# Editing a minibinder against a Microbacteriaceae glycosyltransferase

The surface covered by the binder was largely helical, with exposed nonpolar side chains bordered by arginines and glycine-rich loops. It belonged to a glycosyltransferase family 4 protein from Microbacteriaceae, and the sequence used may represent a single domain.

Target sequence: MAARLAFLGDRTWAPNQEGYEQLLAWWPRIAAGIPDAELVIIGKPGRLIPLPDGVRDLGFVDDLDGALNSSRAILAPLRTGGGVRVKILDAVRRGIPLVATGTAIGSLGGMFDLRASNTEDDFVAAARRLLLDRAASRQEGARLYEENRQRWESRVPHTAVAEWLA

Starting minibinder, 78 residues: SPKFNEPPLRETINIIKFLIDEKPTPELKEVLKKLEAYLNNGVPLSDEIVELLKKYAKEFFDKVDKIFLDGETDPDIQ

A model of the two together, with the target as the first chain:
């Protein structure tokens, strides 16, 4: 499994484009000292921007599973926007760790036990840790998937709300 | 009728915020306002608001079930 991170999102939507541009500015720090580090960009392209070394823009991909399952984390560095990004839920379901701002996580944070990385330093450190440590990436992703799937299959969240509203 | 109970109340607030983030409507914004008034000031939820909450909670749980249980990829993800 390559030392690869992924950005996923439709860049015709301004918050995704802004987050993508911020990620490109941070990428040299994330990749510093890691010569084989890769960043793949997935989703409809917005404004074209020169890419730093190690970054590939795949645009819209037909085989999303293949593009994401080789990644050590999905990056969601959104700074604006109020729309819920189902990509958060998709990352959890796939067992892929998420490095995301609080804006990107939104209301899902408490519901899925997701922690935000809100500053450049925190985001870079979180991304580097998962990029450098394949085993930690796999363990964190698998744990988050297993805990959330078990919780949702148990219907405990559904029942708690339904009983409260009864 | 709902009683004050911080965990289900906060979860329900998060559900409504999720739906607003997907597609804001005046109804969802009013429902959120009522939930926040209940949380912050103890203003009781009307029967009409409770029925709307049941509807919206179902919408949210159905969407999450499609992702986790059915393994569906949202067509707008890219």

All structures were computed, and every statement about binding was a prediction drawn from the modeled interface, not a measurement. In each round a script made one edit to the best binder so far, called the parent. An edit was carried forward only if it improved on that parent.

## Round 1

Changing L to I at position 53 left predicted affinity about the same. Both side chains, in the binder's third helix, packed against target L165, suggesting that this nonpolar contact tolerated either branching pattern. The starting design remained the parent.

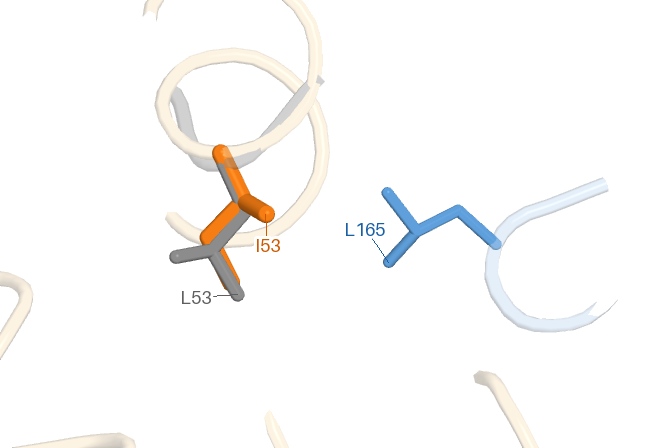
L to I at position 53 beside target L165, with the old side chain gray, the new one orange and target residues blue. These views use one predicted model apiece and draw its polar contacts as dashes; some don't hold up in repeat predictions, and the text doesn't count them.

## Round 2

With I to R at position 15, the design underperformed in silico. In the first helix, I15 had only grazed target M111 and V161. The arginine hydrogen-bonded to the backbone of target P157, but binder N14 lost its hydrogen bond to target S107 and binder F61 lost contact with target V161. A long, charged side chain probably fitted poorly among these nonpolar neighbors, and it was not kept.

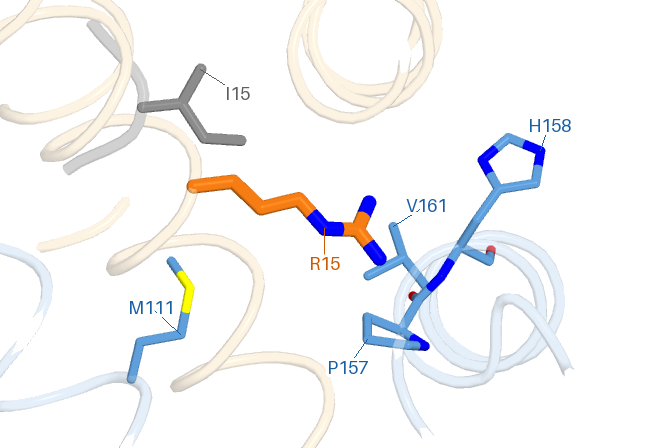
I to R at position 15, with target M111, P157, H158 and V161.

## Round 3

F to K at position 68 was predicted to be harmful. From the third helix, F68 had packed against target V92, R93, N148 and W152, with a backbone hydrogen bond to R149. The lysine merely brushed target R93 and E153. The likely cost was lost nonpolar packing, perhaps compounded by a positive charge near the target's arginines. The parent kept F68.

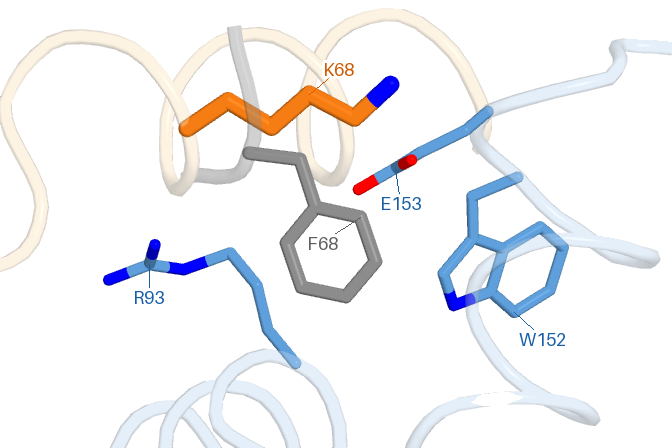
F to K at position 68, with the old binder laid onto the new pose and target R93, W152 and E153 shown.

## Round 4

Replacing Y with M at position 38 was expected to enhance affinity. This second-helix residue packed on target W164 before and after. Elsewhere, binder E11 gained contact with target P157, and the backbone of binder I67 hydrogen-bonded to target R93. Flexible methionine may have settled more easily against the indole ring, though the contacts gave no clear explanation. This design became the parent.

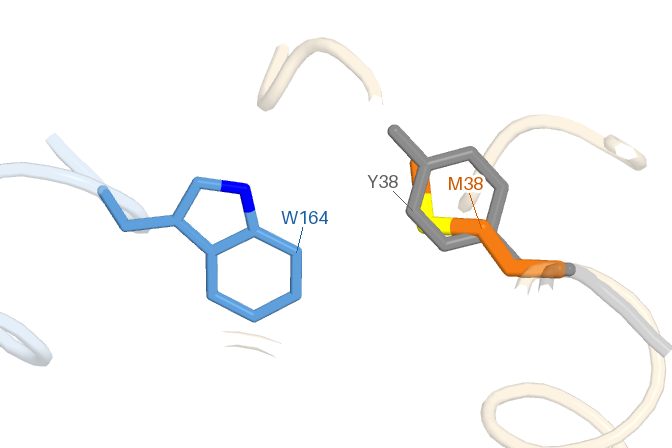
Y to M at position 38, next to target W164.

## Round 5

E to I at position 11 made no appreciable difference to predicted affinity. The isoleucine, in the first helix, touched target P157 and V161 just as the glutamate had, while binder D65 lost its hydrogen bond to target H158. Removing the charge was apparently not sufficient for a gain, and E11 stayed.

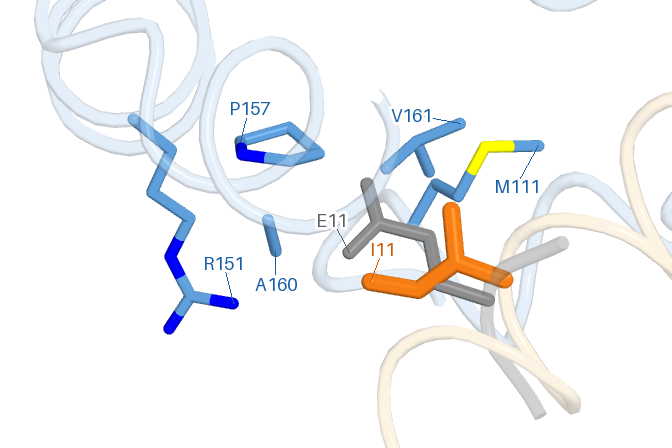
E to I at position 11, among target M111, R151, P157, A160 and V161.

## Round 6

The design with D to R at position 74 performed like its parent in silico. Both residues, in the binder's C-terminal loop, rested on target V86. Since reversing the charge mattered so little, the contact probably did not depend on the charged group. The edit was set aside.

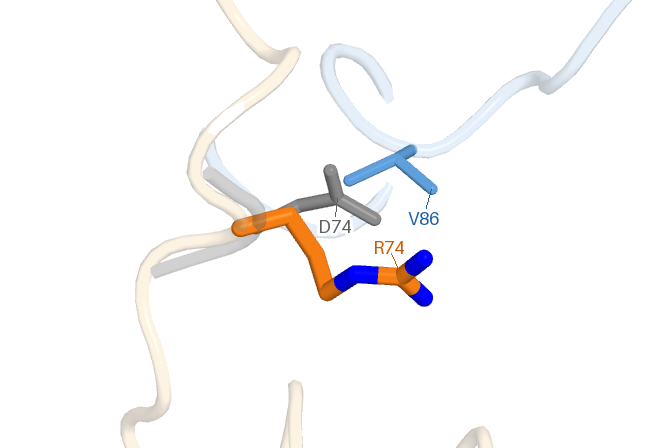
D to R at position 74, beside target V86.

## Round 7

E to L at position 11 made the design more likely to bind, by the model. Leucine kept the contacts with target P157 and V161 and also reached M111, although binder D65 lost a hydrogen bond to target W152. Isoleucine had neither packed on M111 nor helped, so shape seemed to matter along with nonpolar character: leucine branches farther from the backbone and also suits a helix better. L11 joined M38 in the parent.

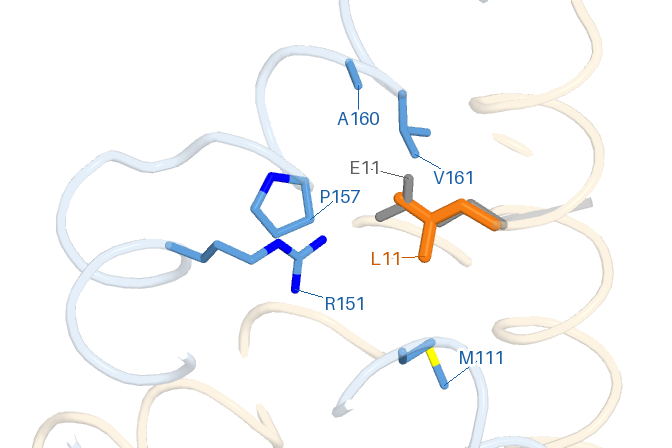
E to L at position 11, among target M111, R151, P157, A160 and V161.

## Round 8

L to Q at position 45 was predicted to be harmless, though of no benefit. The leucine, in the loop between the second and third helices, had packed on target W164, whereas the polar glutamine found no stable partner on the target. Other binder residues around W164 may have made this contact dispensable. The parent was unchanged.

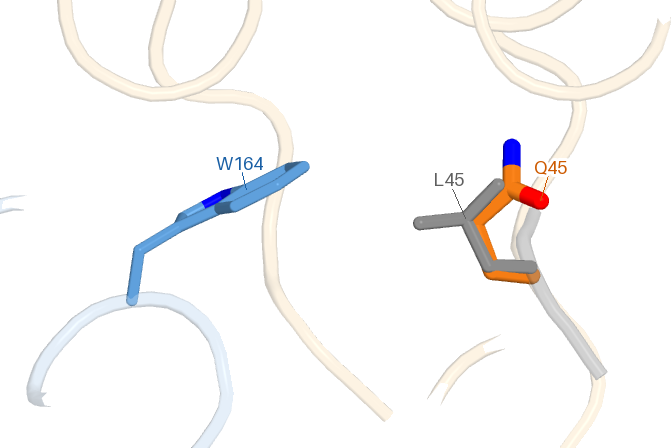
L to Q at position 45, near target W164.

## Round 9

Predicted affinity held steady with P to V at position 2. Near the binder's N-terminus, valine lay against target W164 and L165 as proline had. Either small nonpolar side chain seemed adequate, and P2 was retained.

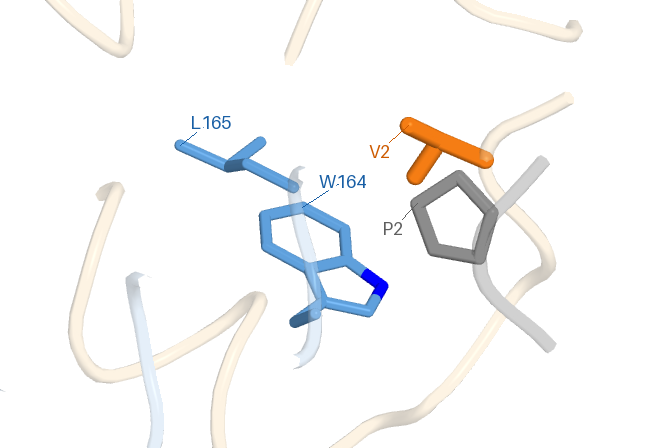
P to V at position 2, with target W164 and L165.

## Round 10

D to E at position 74 was neutral in silico. The longer acid still packed on target V86, while binder V50 lost contact with target L165 and binder I67 lost its backbone hydrogen bond to target R93. Together with round 6, this suggested a loop position tolerant of both length and charge. The parent kept D74.

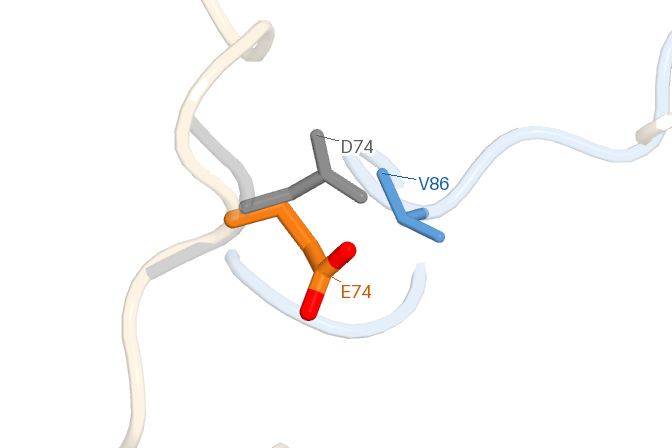
D to E at position 74, beside target V86.

## Round 11

Predicted affinity was lower after changing F to A at position 61. The ring had extended from the third helix across target W152, P157, H158 and V161, while alanine made only marginal contact with W152 and H158. Binder L11 also lost target M111, and binder D65 switched its hydrogen bond from target H158 to W152. A methyl group was presumably too small to fill this central site, and the edit was dropped.

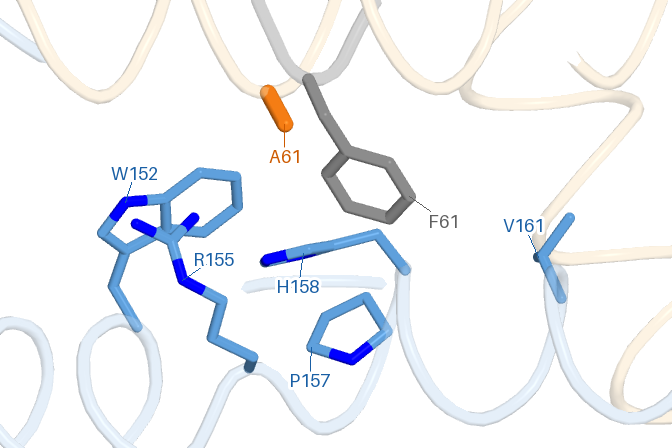
F to A at position 61, with target W152, R155, P157, H158 and V161.

## Round 12

Exchanging K for E at position 54 had no evident effect on predicted affinity. Both third-helix residues packed against target L165, probably through the aliphatic part of the side chain, which would explain the indifference to charge. K54 remained.

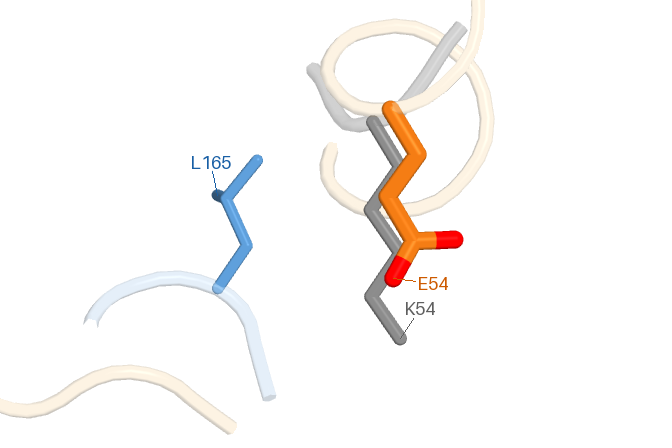
K to E at position 54, beside target L165.

## Round 13

With V to S at position 50, the design was about as likely to bind as its parent, by the model. The third-helix valine had touched target L165, but the smaller, polar serine made no lasting contact. Backbone hydrogen bonds from binder F18 to target S107 and from binder I67 to target R93 also disappeared. These interactions seemed to be peripheral, and the parent stood.

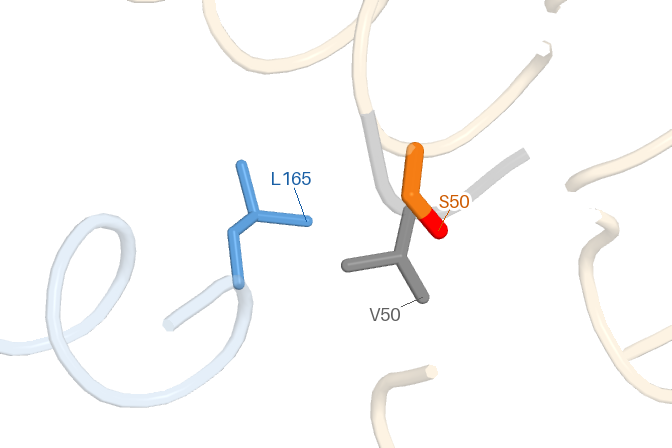
V to S at position 50, near target L165.

## Round 14

I to F at position 15 was expected to reduce affinity. The ring packed on target V161, which isoleucine had scarcely reached, but binder D21 lost a backbone hydrogen bond to target G83 and binder V50 lost contact with target L165. As with arginine, extra bulk may have disturbed the seating of the helices. I15 was kept.

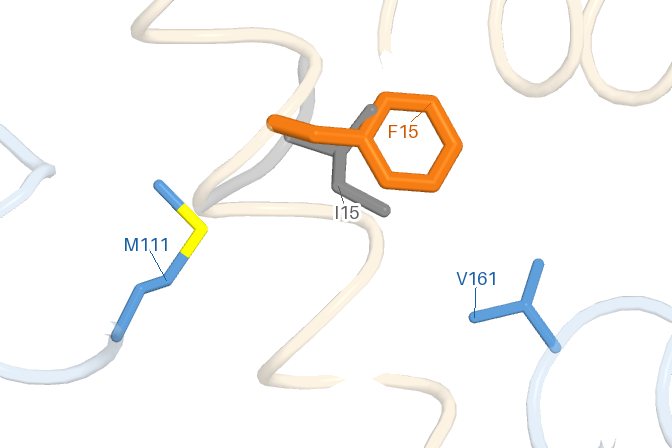
I to F at position 15, with target M111 and V161.

## Round 15

K to R at position 54 neither raised nor lowered predicted affinity appreciably. Arginine preserved the packing on target L165 and added a hydrogen bond to its backbone. At this probably exposed edge, such a bond would compete with water and might be worth little. The edit was not adopted.

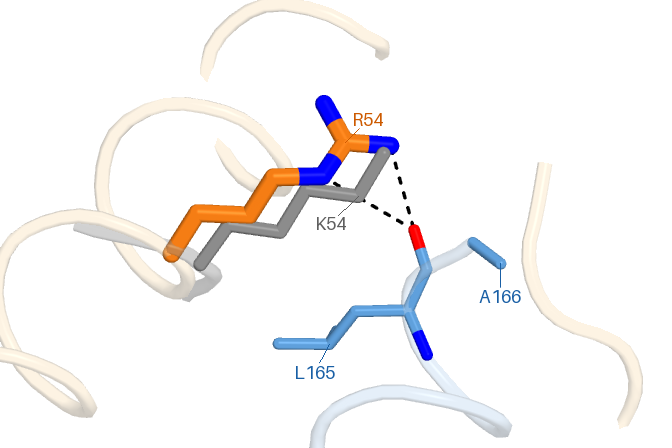
K to R at position 54, with target L165 and A166.

## Round 16

The design carrying F to I at position 68 outperformed its parent in silico. Isoleucine retained the packing on target V92 and W152 and the backbone hydrogen bond to R149. It gave up packing on target R93, N148 and R149 and reached F112 instead. Taken with the lysine result, this suggested a pocket that favored nonpolar side chains and fitted a compact, branched one better than a ring. I68 was carried forward with L11 and M38.

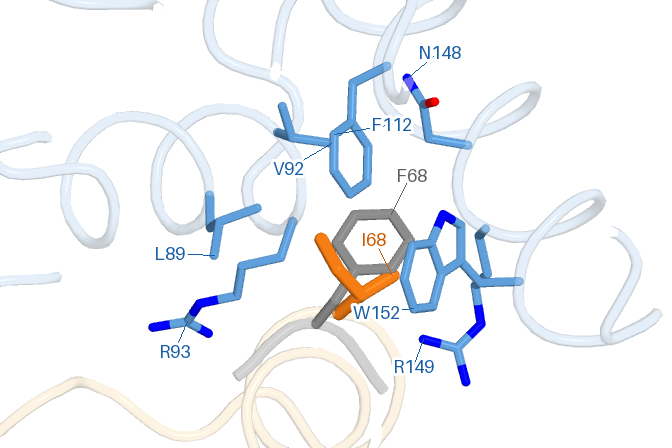
F to I at position 68, surrounded by target L89, V92, R93, F112, N148, R149 and W152.

## Round 17

P to V at position 2, now made on the parent containing I68, again left predicted affinity essentially unchanged. Both residues packed on target W164 and L165, consistent with a permissive N-terminal contact. Proline stayed.

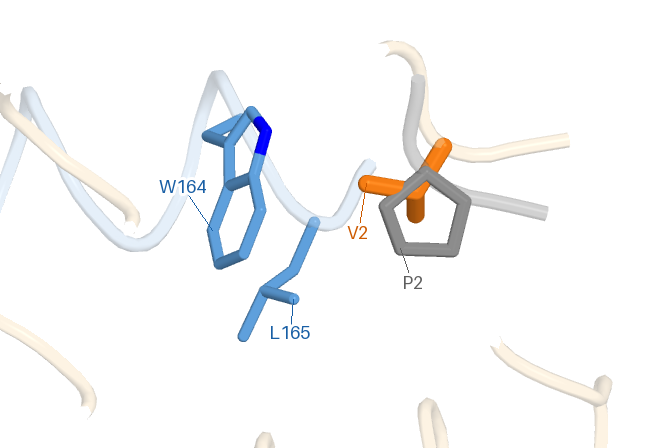
P to V at position 2, with target W164 and L165.

## Round 18

Predicted affinity was far lower with I to E at position 15. Like isoleucine, glutamate made only glancing contact with target M111 and V161, and binder P2 lost contact with target L165. These small changes did not explain so large a drop. One possibility was the cost of partly burying an acid in nonpolar surroundings, at a position that had also disfavored arginine and phenylalanine. The edit was discarded.

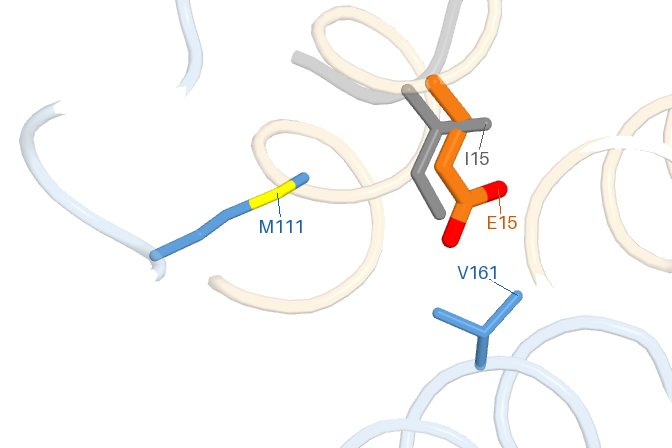
I to E at position 15, with target M111 and V161.

## The final design and what the predictions favored

The best design came from round 16 and combined E to L at position 11, Y to M at position 38 and F to I at position 68. It far outperformed the starting binder in silico, and its interface was predicted with confidence.

Final sequence: SPKFNEPPLRLTINIIKFLIDEKPTPELKEVLKKLEAMLNNGVPLSDEIVELLKKYAKEFFDKVDKIILDGETDPDIQ

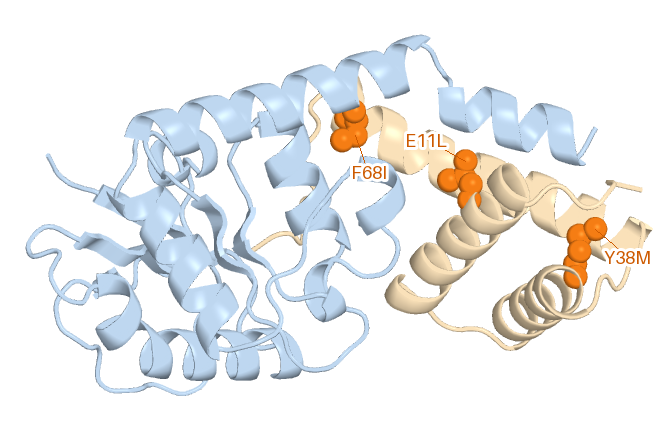
The final complex, with the target pale blue, the binder pale orange and the side chains that differ from the start as orange spheres.

The predictions favored well-fitted nonpolar side chains at the center of the interface. These were a large residue such as phenylalanine at binder position 61, against target W152, P157, H158 and V161; isoleucine at 68, against target V92, F112 and W152; and leucine at 11, reaching target M111. Methionine was preferred to tyrosine at 38, beside target W164, and isoleucine was the best residue tried at 15 despite its light contact.

The final model also showed salt bridges from binder D21 to target R85 and from binder D65 to target R155, along with backbone hydrogen bonds from binder Q78 to target D10 and K44. These binder residues were never edited, so their importance was untested.

Binder positions 2, 45, 50, 53, 54 and 74 tolerated the substitutions tried but offered no predicted gain. The changes to avoid, by the model, were shrinking position 61 to alanine, putting lysine at 68, and adding bulk or charge at 15, above all an acid.